# Editing an antibody Fv against a Fibrobacterota Roadblock/LAMTOR2 domain-containing protein

Target sequence: MRDLLEKALNKGLGVSFTTEGGFAVIRITKGTEVVASCSLGSADFRTSVEDSLQSLLLDLERKGL

Starting heavy and light chains, each numbered sequentially: VH: QVQLKESGPGLVAPSQSLSITCTVSGFLLTLDGISWIRQPPGKGLEWLGVIYQFGDTDYNSAFLSRLSISKDNSKSQVFLKMNSLQTDDTAIYYCVRTRSPSQKVWGAGTTVTVSS VL: DVLMTQTPLSLPVSLGDQASISCRSSQSLLNIFGYDSLEWYLQKPGQSPQLLIYKASRRFSGVPDRFSGSGSGTDFTLKINRVEAEDLGLYYCFQNLYTPATFGGGTKLEIK

Backbone model:
Amino acid sequence: MRDLLEKALNKGLGVSFTTEGGFAVIRITKGTEVVASCSLGSADFRTSVEDSLQSLLLDLERKGL
Amino acid sequence: QVQLKESGPGLVAPSQSLSITCTVSGFLLTLDGISWIRQPPGKGLEWLGVIYQFGDTDYNSAFLSRLSISKDNSKSQVFLKMNSLQTDDTAIYYCVRTRSPSQKVWGAGTTVTVSS
Amino acid sequence: DVLMTQTPLSLPVSLGDQASISCRSSQSLLNIFGYDSLEWYLQKPGQSPQLLIYKASRRFSGVPDRFSGSGSGTDFTLKINRVEAEDLGLYYCFQNLYTPATFGGGTKLEIK
Repeated sequence: MRDLLEKALNKGLGVSFTTEGGFAVIRITKGTEVVASCSLGSADFRTSVEDSLQSLLLDLERKGL
Repeated sequence: QVQLKESGPGLVAPSQSLSITCTVSGFLLTLDGISWIRQPPGKGLEWLGVIYQFGDTDYNSAFLSRLSISKDNSKSQVFLKMNSLQTDDTAIYYCVRTRSPSQKVWGAGTTVTVSS
Repeated sequence: DVLMTQTPLSLPVSLGDQASISCRSSQSLLNIFGYDSLEWYLQKPGQSPQLLIYKASRRFSGVPDRFSGSGSGTDFTLKINRVEAEDLGLYYCFQNLYTPATFGGGTKLEIK
């Protein structure tokens, strides 16, 4: 987790976690713009948050962000 | 519970267009992407493309000229359209929630046969 | 595109045998987070593919420990220590580090 957040910060990206409509939501921001997101069920949060964050950051890497 | 269900025409004539609808539940299309994968009979899996949360897409270059993916977030539906069908486009077509490998969810698939 | 080459294409076994399936990618699958973006799937007859291994060597939840993945960079191996009847089917390696995402050609694990 720490290494993932450090890599995101070094690329000038923000990471936020919120609860929306019964889902945990991960958002990646560049400045004020949301550039990626995913939603997790509450059971998925404990087991999948790191893998989900890695996947979102890889998606952005493929797009050159 | 996350579910994806493909609905397609079954049988399509050559040179016509394919339209498949993926209806999703248990998650929001505004927050998660959907990819399309097909499997011709007796052959391997083939990635077609993806639509991301914000409506942007990536396509397999082999299909770029005749494939489009779109969605209607309010209806929880993703659409695959493929033009200029030929018999080798016969396959099972899957929609898949695009996410980390451990959180991927596959639809059951819909069979499309391209035949005269 | 990243070419994913699986060998063998067909792997006849007896139950209880060890099985080994190779996957080679045309480009390194090592990503910026220091792990390989390689997955292994099993497709049983009449079913959608199911995840077995991700990050080259990490077993998905509920997958028996007789399945193991190894390798790095461009060369990867899936091993099944003692093949059971429920293991029969089509095995695919898969990458989504580069667009387009690509599958290997598949390996059919079948009874001799």

Every structure and outcome here was computed by a model, and none was measured in the lab.

## Step 1: light Y to N at position 35

Light Y35, in CDR-L1, rested against Q54 on a target helix. On this prediction, asparagine there would make binding no different. N35 hydrogen-bonded to Q54, so a polar contact apparently stood in for the ring. The starting design remained the incumbent.

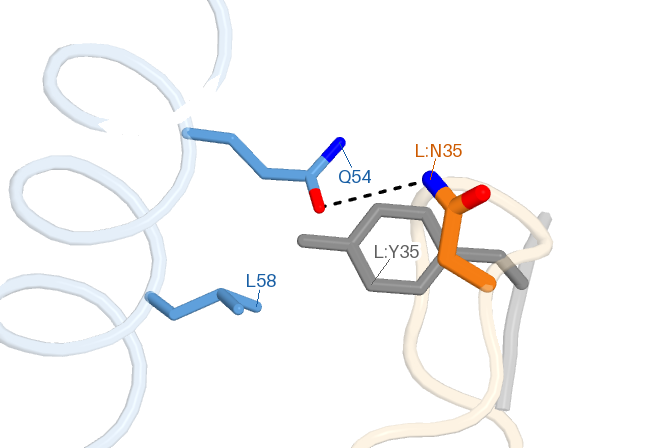
Light Y to N at position 35, with the old side chain gray, the new one orange and target Q54 and L58 blue. Throughout, dashed lines are the polar contacts of just the one model drawn; a bond that most other predictions lack is treated as absent in the text.

## Step 2: heavy Q to E at position 53

Heavy Q53, in CDR-H2, hydrogen-bonded to the backbone of S37 on a target strand. The glutamate edit boosted predicted affinity and became the incumbent.

E53 kept that bond and also settled against target A36 and S37. Heavy R99 moved its backbone contact from target S39 to S37, while heavy R97 picked up S39. A carboxylate is a strong hydrogen-bond acceptor, and it may have seated the loops better along the strand.

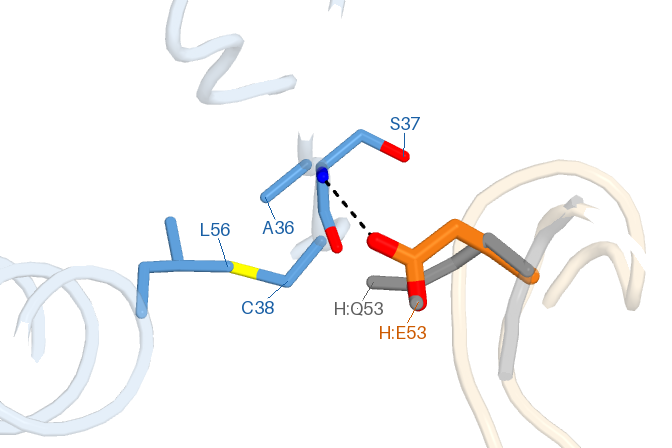
Heavy Q to E at position 53, with target A36, S37, C38 and L56.

## Step 3: heavy E to T at position 53

Heavy E53 lay along target A36 and S37, bonded to the S37 backbone. The model's forecast was that threonine would weaken binding greatly, so E53 stayed.

T53 only grazed S37. Heavy L31 also lost its bond to S37, and heavy D32 lost its hold on target C38 and the S39 backbone, although other contacts formed at S39. Threonine was probably too short to reach the strand.

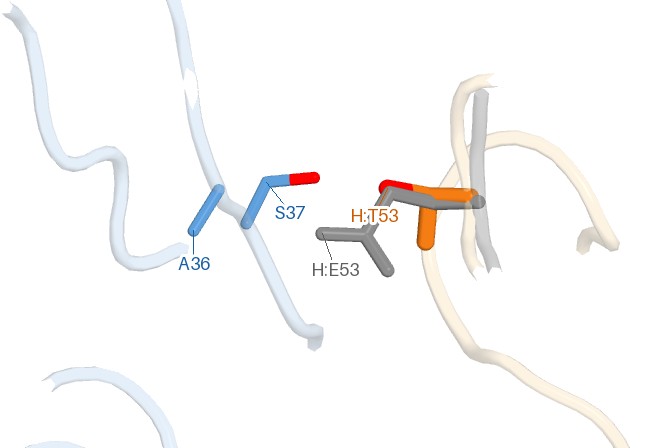
Heavy E to T at position 53, with target A36 and S37.

## Step 4: heavy Y to D at position 52

Heavy Y52, in CDR-H2, leaned on the target's helical K63. By the model's estimate, aspartate would make binding weaker, and the incumbent stood.

D52 formed a salt bridge with K63, but heavy D56 lost its own, and heavy E53 no longer lay against target A36 and S37. The edit seemed merely to relocate a salt bridge while sacrificing a useful ring.

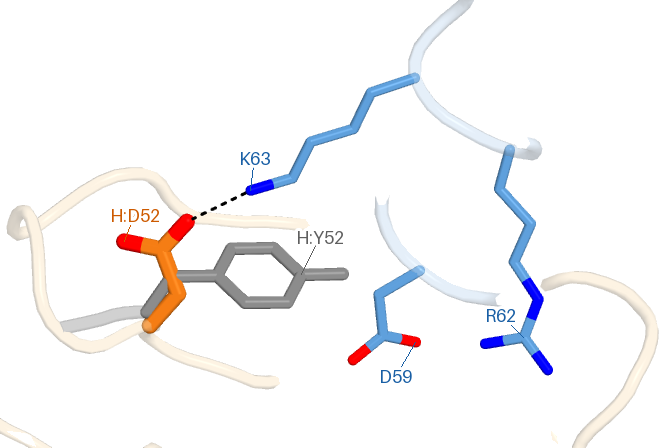
Heavy Y to D at position 52, with target D59, R62 and K63.

## Step 5: heavy S to P at position 100

Heavy S100, in CDR-H3, sat against target D51 and S52. Proline left predicted affinity about where it was and was not adopted. P100 touched the same helical residues, suggesting that the loop tolerated a rigid ring and did not need the hydroxyl.

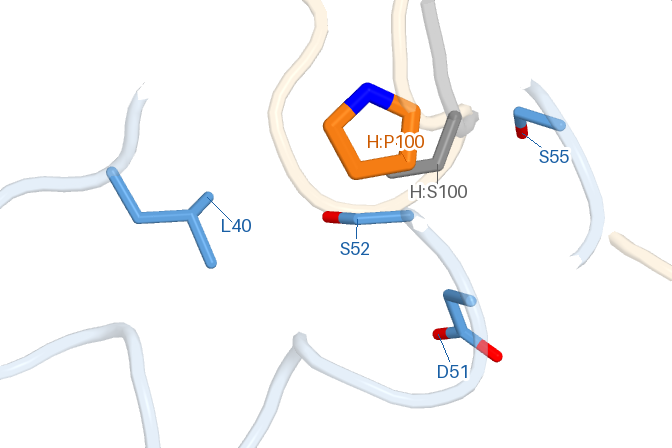
Heavy S to P at position 100, with target L40, D51, S52 and S55.

## Step 6: heavy R to L at position 97

Heavy R97, at the base of CDR-H3, hydrogen-bonded to the backbone of target S39. The prediction was that leucine would weaken binding, so arginine stayed.

L97 made no lasting contact with the target. Heavy D32 lost its hydrogen bonds to S39, while heavy F27 and L31 gained contact with target F23. Arginine may have helped position the acidic D32, which leucine could not do.

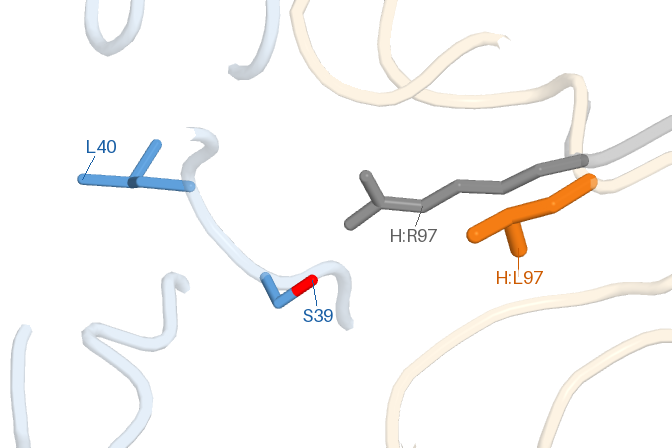
Heavy R to L at position 97, with target S39 and L40.

## Step 7: heavy L to V at position 31

Heavy L31, in CDR-H1, touched target V25 and S39, and its backbone hydrogen-bonded to S37 and C38. On this prediction, valine would make binding stronger, and the design carrying V31 and E53 became the incumbent.

V31 nestled against V25 and C38 and kept the S37 bond, while heavy D32 gained close contact with S39. The smaller, branched side chain perhaps fitted the strands more snugly. The contacts explained this only partly, since the C38 backbone bond, heavy R97's bond to S39 and heavy Q103's contacts with target L40 and D44 disappeared.

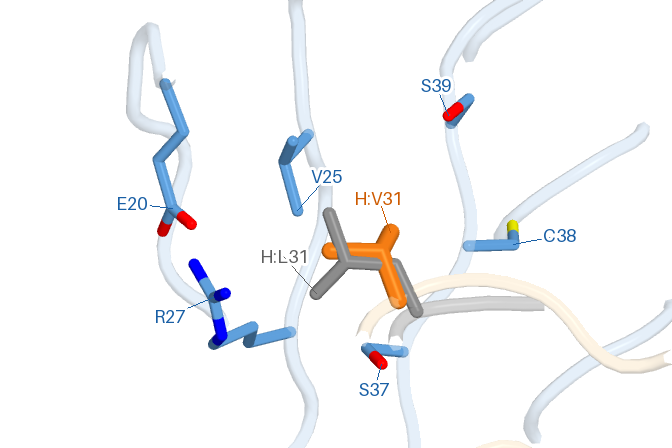
Heavy L to V at position 31, with target V25, S37, C38 and S39 among the residues drawn.

## Step 8: light N to S at position 96

Light N96, in CDR-L3, hydrogen-bonded through its backbone to target R62. The serine edit had no clear effect on modelled affinity and was set aside. S96 only brushed R62, so that bond probably contributed little.

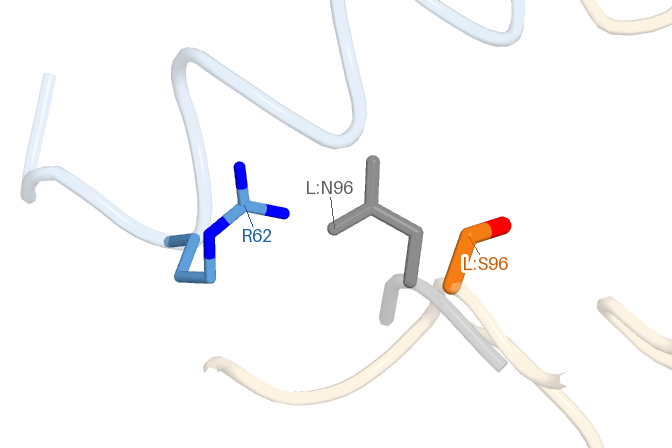
Light N to S at position 96, with target R62.

## Step 9: light Y to F at position 35

Light Y35 still rested on target Q54. The expectation from the model was that phenylalanine would leave binding unchanged, and tyrosine stayed. F35 kept the contact, and the backbone of light L97 gained a bond to target R62. The tyrosine hydroxyl appeared dispensable.

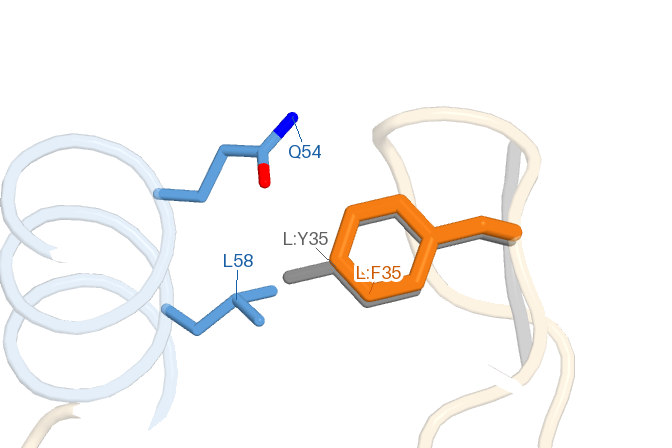
Light Y to F at position 35, with target Q54 and L58.

## Step 10: light T to L at position 99

Light T99, in CDR-L3, hydrogen-bonded to target R62. As modelled, leucine would make binding no different, so the incumbent held. L99 lay against R62, and the backbone of light L97 bonded to it. Arginine has a nonpolar stem as well as a charged tip, which may explain why either chemistry served.

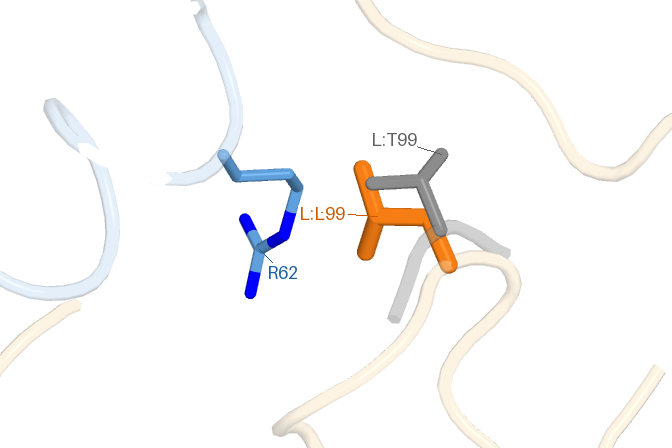
Light T to L at position 99, with target R62.

## Step 11: light Y to R at position 35

This edit replaced the light Y35 ring on target Q54 with a long, positive side chain. It spared predicted affinity without improving it and was not kept. R35 skimmed target E50 and Q54 without forming a salt bridge, and light K55 lost its bond to Q54. Contacts with Q54 seemed to count for little.

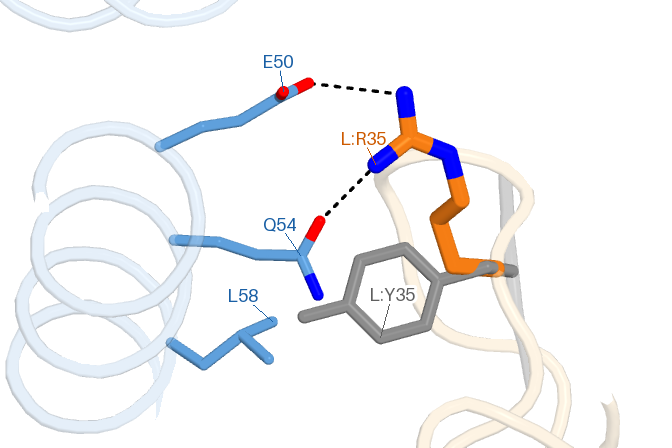
Light Y to R at position 35, with target E50, Q54 and L58.

## Step 12: heavy E to L at position 53

Heavy E53 still lay against target A36 and S37 and bonded to the S37 backbone. The forecast was that leucine would weaken binding sharply, so glutamate stayed.

L53 hardly reached either residue, and heavy R99 lost contact with target L56. New contacts from heavy V31 and R97 to target S39 did not compensate. Leucine cannot hydrogen-bond through its side chain and threonine is short, so the site probably required both reach and a polar tip.

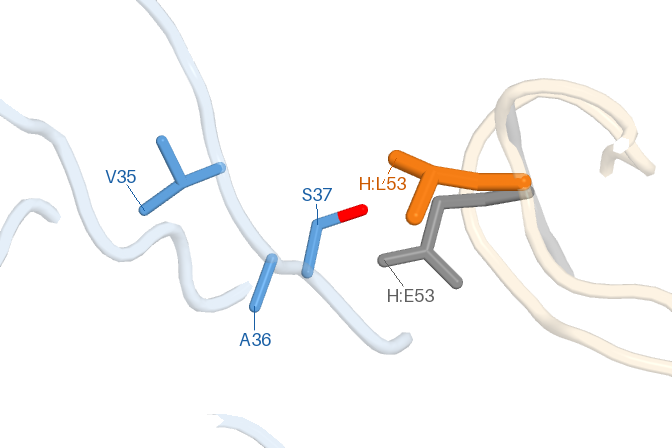
Heavy E to L at position 53, with target V35, A36 and S37.

## Step 13: light T to S at position 99

Light T99 still held its hydrogen bond to target R62. On this prediction, serine would make binding much the same, and threonine was retained. S99 made only glancing contact with R62, which again suggested that this bond mattered little.

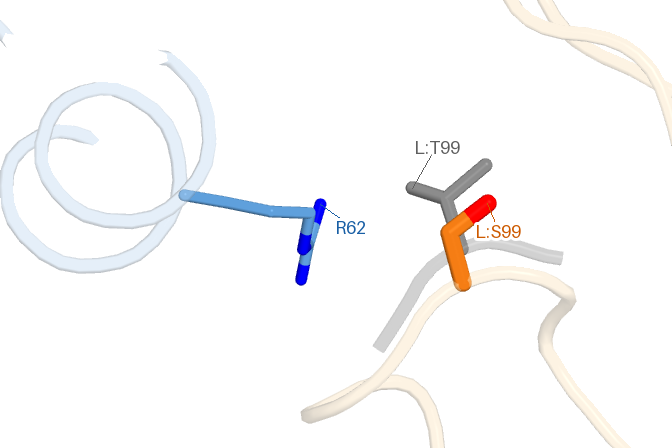
Light T to S at position 99, with target R62.

## Step 14: heavy S to L at position 102

Heavy S102, in CDR-H3, hydrogen-bonded to target D51. The leucine edit left computed affinity essentially level and was not carried forward.

L102 covered target T47 and D51 and bonded to D51 through its backbone, while heavy S100 and P101 also gained contacts with D51. However, light Y54 lost its bond to D51, heavy Q103 its bond to target S48, and heavy R99 its contact with target C38. Gains and losses plausibly cancelled.

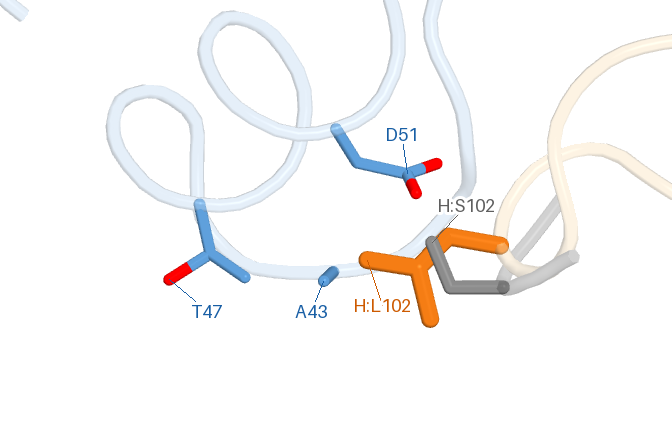
Heavy S to L at position 102, with target A43, T47 and D51.

## Step 15: light Y to D at position 35

Here a negative charge replaced the light Y35 ring beside target Q54. The model suggested that binding would be unchanged, and the incumbent stood.

D35 and light N31 both hydrogen-bonded to Q54, but light Y54 and R58 lost their hydrogen bond and salt bridge to target D51. With amide, aromatic, basic and acidic replacements all faring alike, position 35 looked permissive.

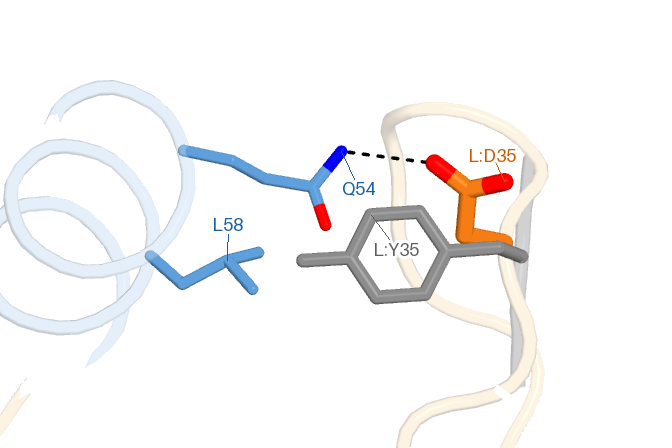
Light Y to D at position 35, with target Q54 and L58.

## Step 16: heavy G to W at position 26

Heavy G26, in CDR-H1, scarcely touched F23 on a target strand. By this estimate, tryptophan would make binding no different, so glycine stayed. W26 did rest against F23, and the backbone of light L97 bonded to target R62. The contacts did not explain why the added aromatic surface brought no benefit.

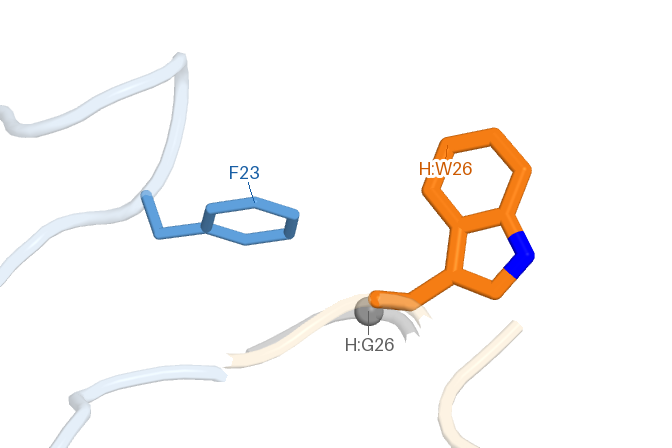
Heavy G to W at position 26, with target F23.

## The resulting design

The best design carried heavy Q to E at position 53 and heavy L to V at position 31. It was predicted to bind far better than the start, with a confidently modelled interface.

Final sequences: VH: QVQLKESGPGLVAPSQSLSITCTVSGFLLTVDGISWIRQPPGKGLEWLGVIYEFGDTDYNSAFLSRLSISKDNSKSQVFLKMNSLQTDDTAIYYCVRTRSPSQKVWGAGTTVTVSS VL: DVLMTQTPLSLPVSLGDQASISCRSSQSLLNIFGYDSLEWYLQKPGQSPQLLIYKASRRFSGVPDRFSGSGSGTDFTLKINRVEAEDLGLYYCFQNLYTPATFGGGTKLEIK

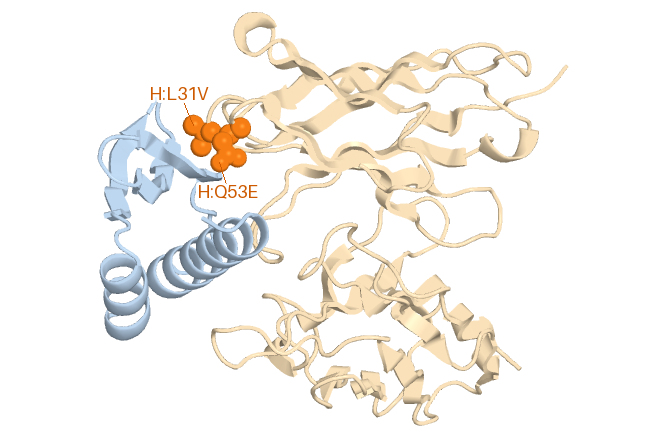
The whole final complex, with the target pale blue, the binder pale orange and the side chains that differ from the start as orange spheres.

## What this target wants from a binder

The predictions favored a close fit to the target strand from A36 to S39. That meant a long, polar side chain at heavy 53, with glutamate ahead of glutamine, and compact valine at heavy 31 against target V25 and C38. They also favored arginine at heavy 97, perhaps as support for heavy D32 at target S39, and tyrosine at heavy 52, with heavy D56 supplying the salt bridge to target K63.

Other contacts persisted but were never edited, so their importance remained an inference. Heavy F54 and light F33 offered aromatic rings to hydrophobic patches at target V34 and V35 and at L4, L57 and L58, respectively. Positive charges on heavy R99 and on light K55 and R58 met target D59 and D51, respectively.

The predictions disfavored threonine or leucine at heavy 53 most strongly, followed by aspartate at heavy 52 and leucine at heavy 97. Light 35, 96 and 99 and heavy 26, 100 and 102 tolerated every replacement tried, but added bulk, charge or contacts there brought no predicted gain.